# Nanobody changes at the surface of aspartate 1-decarboxylase

The nanobody covers a patch of bacterial aspartate 1-decarboxylase made of short helices, loops and strands, where acidic side chains lie near an arginine and a hydrophobic stretch. All structures and effects here are computed by a prediction model, not measured.

Target sequence: MYRTMMKSKIHRATVTQADLHYVGSLTIDADLMDSADLLPGERVDIVDIDNGARLSTYVIEGPRNSGVIGINGAAARLISPGDLVIVIAYAMVTDEDAAKLEPRVVFVDGENRVAGLGSDPAGVPAGSELRRGDVADG

Starting nanobody: EVQLVESGGGLVQPGGSLRLSCAASGYTISNSMMGWYRQAPGKGREFVAAITSSGSTAYADSVKGRFTISRDNSKNTVYLQMNSLRAEDTAVYYCAAQPNGASLRNYWGQGTQVTVSS

A model of the two together, with the target as the first chain:
Amino acid sequence: MYRTMMKSKIHRATVTQADLHYVGSLTIDADLMDSADLLPGERVDIVDIDNGARLSTYVIEGPRNSGVIGINGAAARLISPGDLVIVIAYAMVTDEDAAKLEPRVVFVDGENRVAGLGSDPAGVPAGSELRRGDVADG
Amino acid sequence: EVQLVESGGGLVQPGGSLRLSCAASGYTISNSMMGWYRQAPGKGREFVAAITSSGSTAYADSVKGRFTISRDNSKNTVYLQMNSLRAEDTAVYYCAAQPNGASLRNYWGQGTQVTVSS
């Protein structure tokens, strides 16, 4: 049996541009795609933290070292430049492999540069207000 | 069995340099994102640097300009060059491997101690 599992995500990236009249897609800085293990054409979900919108699209490469997160097409009515988003990629894996899967979590700064990489499911970005769920206070 | 073994830690004076190595066995790093993390006493583990399989690098703000991550796939080894060391860099440094694709867990070394003091 196969399960759809989160493979990677880009956590709290800042949308840099939105173009209502372009073909529906998500433009991502190619260095950031490499860090998140994303290939051109790969299906992703986008969750807008500022308004709760969620949609699916596919990724296209943007210029390296640009920090670009571009919302293209009708999604531009829901997601605006300056919004914080989570970009989530999924994979179909067997039940057996699903138990072993550790997703890649990419944390970025305000310029969409990698500022942290999560290999710990309970991990939080440095300086984050989020708390780790696995650490006892004391 | 997959093992990541860090080496090159030690005691160094402020302003000094160290080069950490992480040798992998039972696992080929060429298709992985490799990273360095550190944990100071009483603190959580924090990101230091990463290098993708394509060679793109990322650094925590606290180490930018002082630390350089590199990889040598032919030696199955990743490095962290640490220059201009400061007391706040004192920590146990861990190597991590995050395989590309969907089927493999992440791997961690046991750590190497770096102590910066006069």
């Amino acid at each position: 049996m196969y399960r759809t599992m989160m493979k990677s995500k880009i956590h709290r990236a800042t949308v840099t541009q939105a173009d209502l009249h372009y073909v529906g897609s998500l433009t991502i800085d190619a260095d950031l795609m490499d860090s998140a293990d994303l290939l051109p054409g790969e299906r992703v979900d986008i969750v807008d933290i500022d308004n709760g919108a969620r949609l699916s699209t596919y990724v296209i490469e943007g210029p390296r070292n640009s920090g670009v997160i571009g919302i293209n097409g009708a999604a531009a009515r829901l997601i605006s430049p300056g919004d914080l988003v989570i970009v989530i990629a999924y994979a179909m894996v067997t039940d057996e492999d699903a138990a072993k899967l550790e997703p890649r979590v990419v944390f970025v700064d305000g310029e969409n540069r990698v500022a942290g990489l999560g290999s710990d499911p309970a991990g939080v970005p440095a300086g984050s207000e989020l708390r780790r769920g696995d650490v006892a206070d004391g | 069995e997959v093992q990541l073994v860090e080496s090159g830690g030690g005691l160094v004076q402020p302003g000094g340099s160290l080069r950490l190595s992480c040798a992998a066995s039972g696992y080929t790093i060429s298709n992985s994102m490799m990273g360095w993390y550190r944990q100071a006493p009483g603190k959580g583990r924090e990101f230091v640097a990463a290098i993708t399989s394509s060679g793109s690098t990322a650094y925590a703000d606290s180490v930018k300009g002082r630390f350089t991550i590199s990889r040598d796939n032919s030696k199955n080894t990743v490095y962290l060059q640490m220059n201009s060391l400061r007391a706040e860099d004192t920590a146990v440094y861990y190597c991590a491997a995050q395989p590309n694709g969907a089927s493999l867990r992440n791997y961690w070394g046991q750590g190497t101690q770096v102590t910066v003091s006069s």

Residues are numbered sequentially along each chain, not by an antibody scheme. Each round makes one change to the parent, the best nanobody so far.

## Round 1: proline 99 to alanine

The backbone of Pro99, in CDR3, hydrogen-bonds to the target's Arg104. Alanine is likely detrimental to binding relative to the parent, and is dropped. The model cannot place the variant reliably. Proline's ring may hold the loop in shape for that bond.

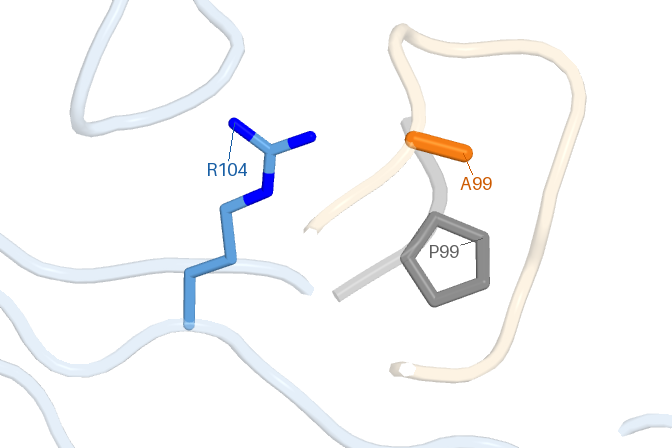
Proline 99 to alanine beside target Arg104, with the old side chain gray, the new one orange and target residues blue. These views use one predicted model apiece and draw its polar contacts as dashes; the text follows the consensus of the predictions, so the two can differ.

## Round 2: alanine 58 to aspartate

Ala58, in CDR2, rests against the target's Val114. Carrying aspartate, the modelled complex appears far less stable, so alanine stays. No dependable pose emerges, plausibly because a charge is costly to bury against valine.

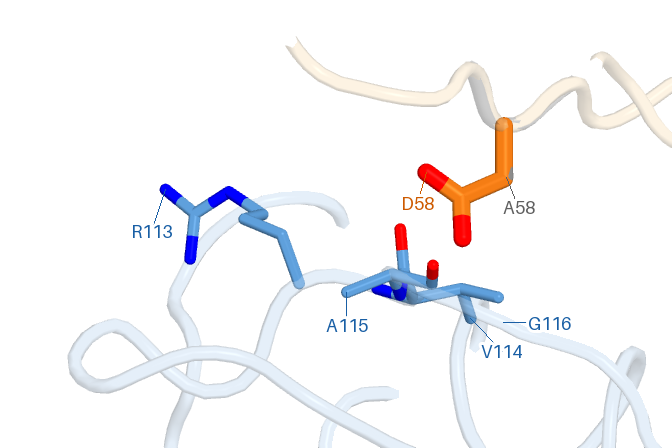
Alanine 58 to aspartate, laid onto the parent's pose, with target Arg113, Val114, Ala115 and Gly116.

## Round 3: serine 54 to glutamine

Ser54, in CDR2, hydrogen-bonds to the target's Asp34. The change is predicted to strengthen binding, and this variant becomes the parent. Glutamine lies against Asp34 without that bond, while the binder's Ser56 gains a hydrogen bond to target Arg64. The longer side chain may settle the loop more favorably.

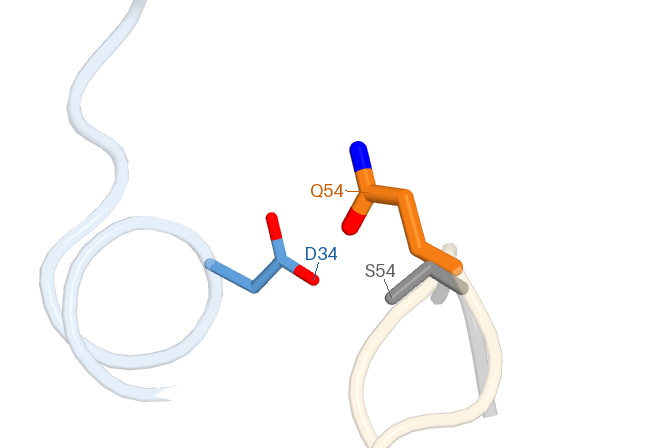
Serine 54 to glutamine beside target Asp34.

## Round 4: asparagine 106 to aspartate

Asn106, in CDR3, lies against the target's Glu102 and hydrogen-bonds to it through both backbone and side chain. Aspartate is likely very detrimental to binding and is set aside. The variant's placement is uncertain. Replacing a hydrogen-bond donor with a negative charge probably repels the glutamate.

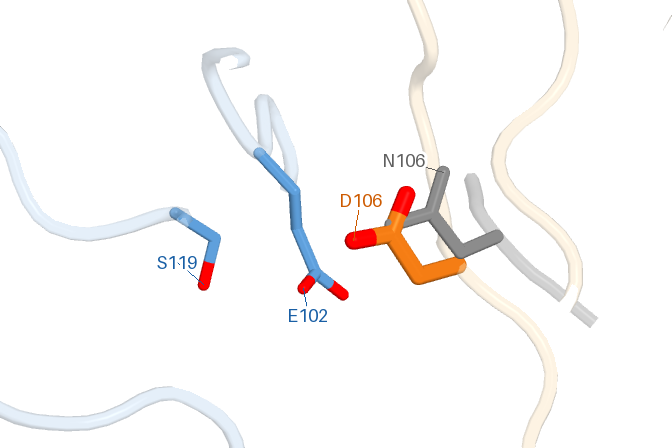
Asparagine 106 to aspartate with target Glu102 and Ser119.

## Round 5: threonine 52 to phenylalanine

Thr52, in CDR2, contacts the target's Asp34. With phenylalanine, the predicted complex appears far more stable, making this the new parent.

The pose shifts, and the ring lies against target Asp31. The binder's Phe47, Gln54 and Ser56 gain contacts with target Val114, Arg64 and Asn65, respectively. Binder Gln54 leaves target Asp34, and binder Met33 leaves target Arg104 and Leu117. The benefit may come from this overall reseating as much as from the ring's own contact.

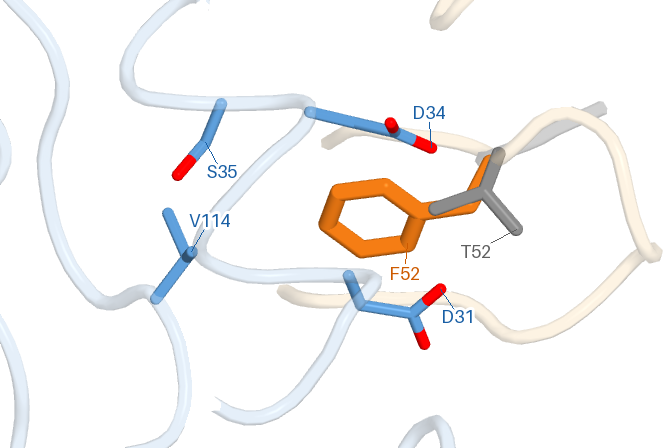
Threonine 52 to phenylalanine, the old binder laid onto the new pose, with target Asp31, Asp34, Ser35 and Val114.

## Round 6: serine 56 to lysine

Ser56 hydrogen-bonds to the target's Asp31 and touches its Asn65. Lysine is expected to weaken binding greatly, so serine remains.

Lysine forms a salt bridge with Asp31 and a hydrogen bond with Asn65. However, the binder's Phe52, Phe47 and Asn100 lose their links to target Asp31, Val114 and Asp34, respectively, while binder Met33 regains its earlier contacts. The long side chain seems to undo part of the reseating.

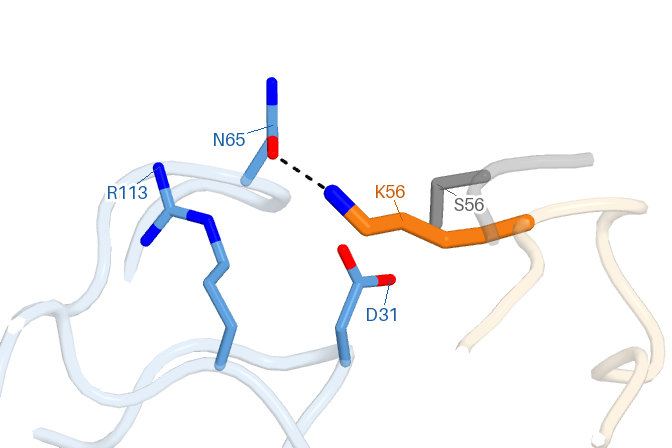
Serine 56 to lysine with target Asp31, Asn65 and Arg113.

## Round 7: methionine 33 to leucine

The binder's Met33, in CDR1, sits against target Ser35. Leucine is likely to harm binding severely and is not kept. It still touches Ser35, but binder Gln98 loses its backbone hydrogen bond to target Arg104, and binder Trp108 stops pressing against target Glu102. A branched side chain may fit less well than flexible methionine.

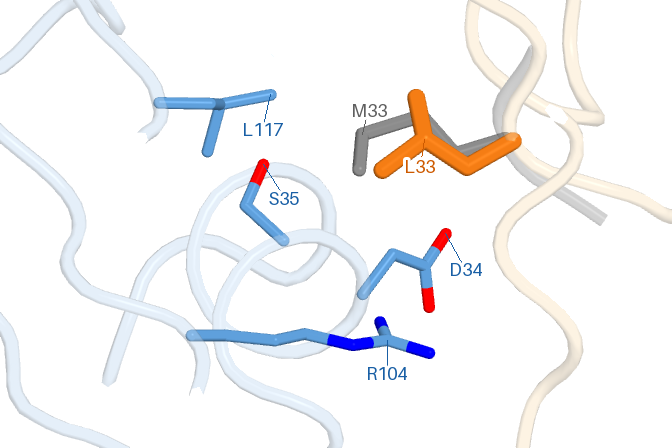
Binder methionine 33 to leucine with target Asp34, Ser35, Arg104 and Leu117.

## Round 8: glycine 101 to alanine

Gly101, in CDR3, makes a backbone hydrogen bond to the target's Asp37. Carrying alanine, the computed complex appears much less stable, and the parent stands.

That bond survives, but binder Asn100 and Trp108 lose hydrogen bonds to target Asp34 and Glu102, respectively. Binder Asp61 also comes close to the like-charged target Asp109. The loop may need glycine's small size or backbone freedom.

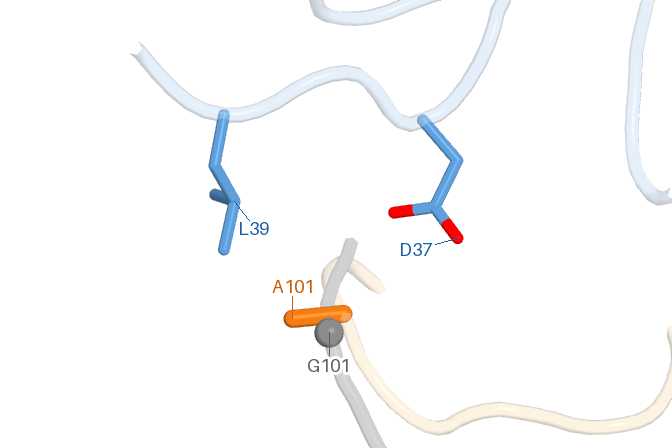
Glycine 101 to alanine with target Asp37 and Leu39.

## Round 9: asparagine 100 to leucine

Asn100, in CDR3, hydrogen-bonds to the target's Asp34 and Arg104 and touches its Asp37. Leucine is predicted to weaken binding and is discarded. It contacts target Asp34, Asp37 and Leu39 but forms neither bond, and binder Gln98 loses its backbone bond to Arg104. Nonpolar contact is apparently a poor substitute among these charged groups.

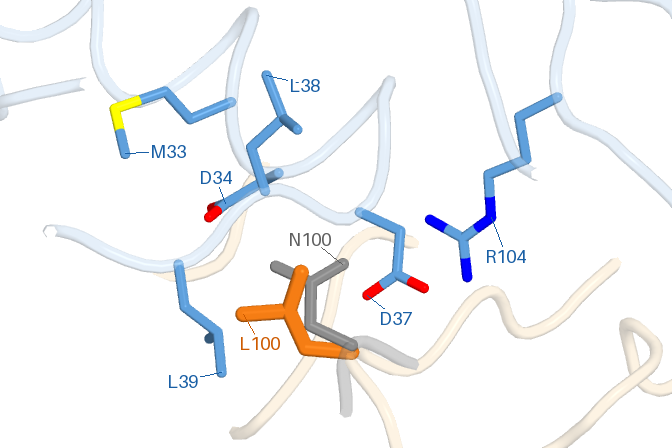
Asparagine 100 to leucine with target Met33, Asp34, Asp37, Leu38, Leu39 and Arg104.

## Round 10: glutamine 54 to serine

Gln54 now lies against the target's Arg64. Restoring serine is likely unfavorable for binding, so glutamine stays. Serine hydrogen-bonds to target Asp31, but binder Asn106 and Trp108 lose contacts with target Glu102. Glutamine is preferred in both poses, suggesting that its reach matters more than serine's hydrogen bond.

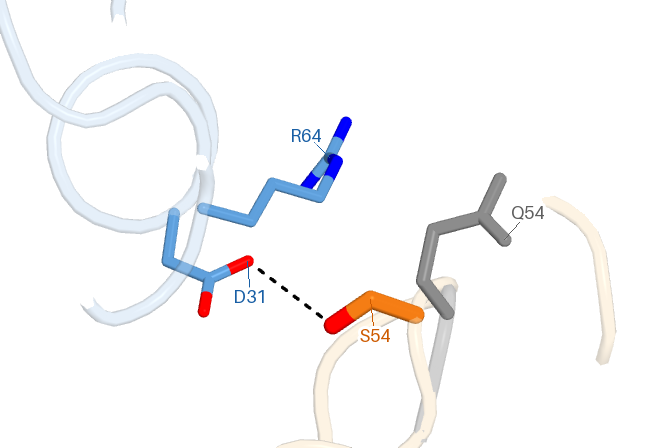
Glutamine 54 to serine with target Asp31 and Arg64.

## Round 11: leucine 104 to proline

The binder's Leu104, in CDR3, nestles against target Asp97, Lys100 and Leu101, and its backbone hydrogen-bonds to that of target Glu102. With proline, the modelled complex appears far less stable, and leucine is retained. The model finds no convincing arrangement. Proline lacks a backbone NH and leucine's reach, so it could disrupt both kinds of contact.

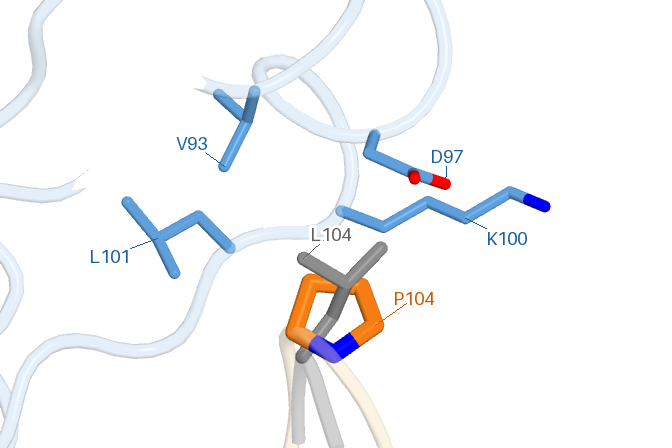
Leucine 104 to proline with target Val93, Asp97, Lys100 and Leu101.

## Round 12: serine 53 to valine

Ser53, in CDR2, only grazes the target's Asp34 and Arg64. Valine is expected to strengthen binding and joins the parent. It brushes the same residues just as lightly, so the contacts do not explain the gain.

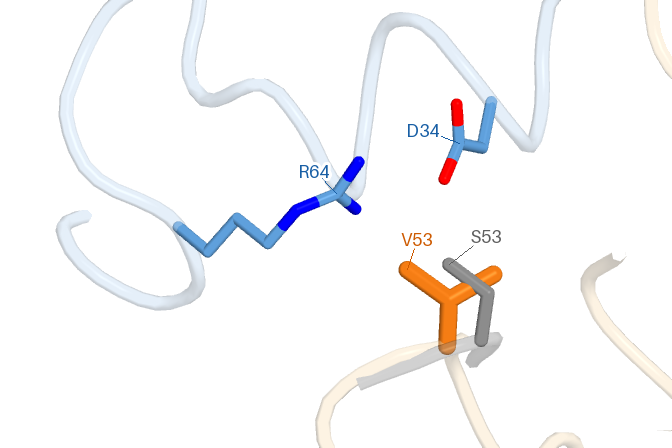
Serine 53 to valine with target Asp34 and Arg64.

## Round 13: methionine 33 to leucine, with Val53

In this parent, binder Met33 still rests on target Ser35. Leucine is likely highly detrimental to binding, and methionine stays. This time no trustworthy pose is found, which again suggests a poor fit for the branched shape.

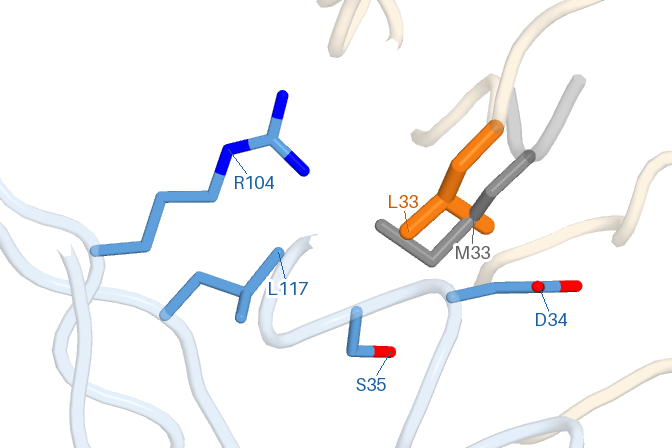
Binder methionine 33 to leucine with target Asp34, Ser35, Arg104 and Leu117.

## Round 14: serine 56 to lysine, with Val53

Ser56 still bonds to the target's Asp31 and touches its Asn65. Carrying lysine, the predicted complex appears much less stable, and the change is dropped. The salt bridge to Asp31 and hydrogen bond to Asn65 form again, but binder Phe52 and Phe47 again leave target Asp31 and Val114. The charge pair apparently cannot repay the disturbed packing.

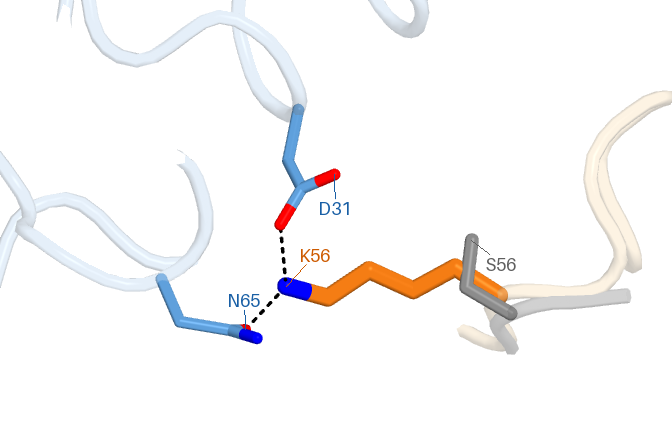
Serine 56 to lysine, the old binder laid onto the new pose, with target Asp31 and Asn65.

## Round 15: glycine 101 to aspartate

Gly101 retains its backbone hydrogen bond to the target's Asp37. Aspartate is predicted to weaken binding sharply and is not adopted. The variant cannot be positioned with confidence. As with alanine, a side chain probably strains this loop, and repulsion from Asp37 may add to the cost.

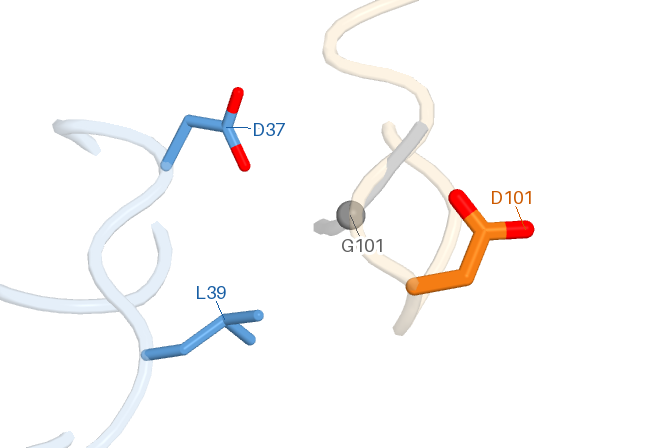
Glycine 101 to aspartate, laid onto the parent's pose, with target Asp37 and Leu39.

## The resulting design

The best design carries threonine 52 to phenylalanine, serine 53 to valine and serine 54 to glutamine. It is predicted to bind far better than the start, with a confidently modelled interface.

Final nanobody: EVQLVESGGGLVQPGGSLRLSCAASGYTISNSMMGWYRQAPGKGREFVAAIFVQGSTAYADSVKGRFTISRDNSKNTVYLQMNSLRAEDTAVYYCAAQPNGASLRNYWGQGTQVTVSS

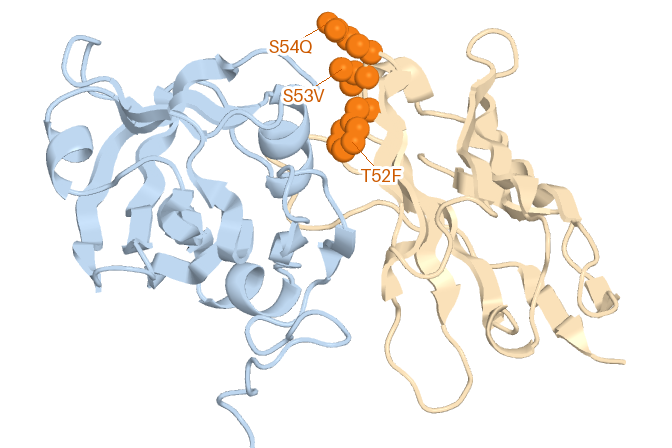
The final complex, with the target pale blue, the binder pale orange and side chains that differ from the start as orange spheres.

## What this target wants

In CDR2, the predictions favor aromatic Phe52 against target Asp31, valine at 53, glutamine at 54 reaching target Arg64, and small, polar Ser56 bonding to Asp31. Nonpolar Ala58 and framework Phe47 cover the target's Val114 to Leu117 stretch, while CDR1 prefers methionine to leucine against target Ser35.

In CDR3, they favor the original residues: rigid Pro99 by target Arg104, polar Asn100 by target Asp34, and Gly101 by target Asp37. Binder Leu104 supplies hydrophobic bulk and a backbone bond, and neutral Asn106 meets target Glu102. Binder Arg105 and Trp108 also engage Glu102, and binder Lys64 pairs with target Asp109, though these three are untested.

The predictions argue against aspartate at binder positions 58, 101 and 106, lysine at 56, leucine at 100, and changes that move proline or glycine into or out of the tested CDR3 positions. They favor a new salt bridge or hydrogen bond less than keeping the wider interface seated.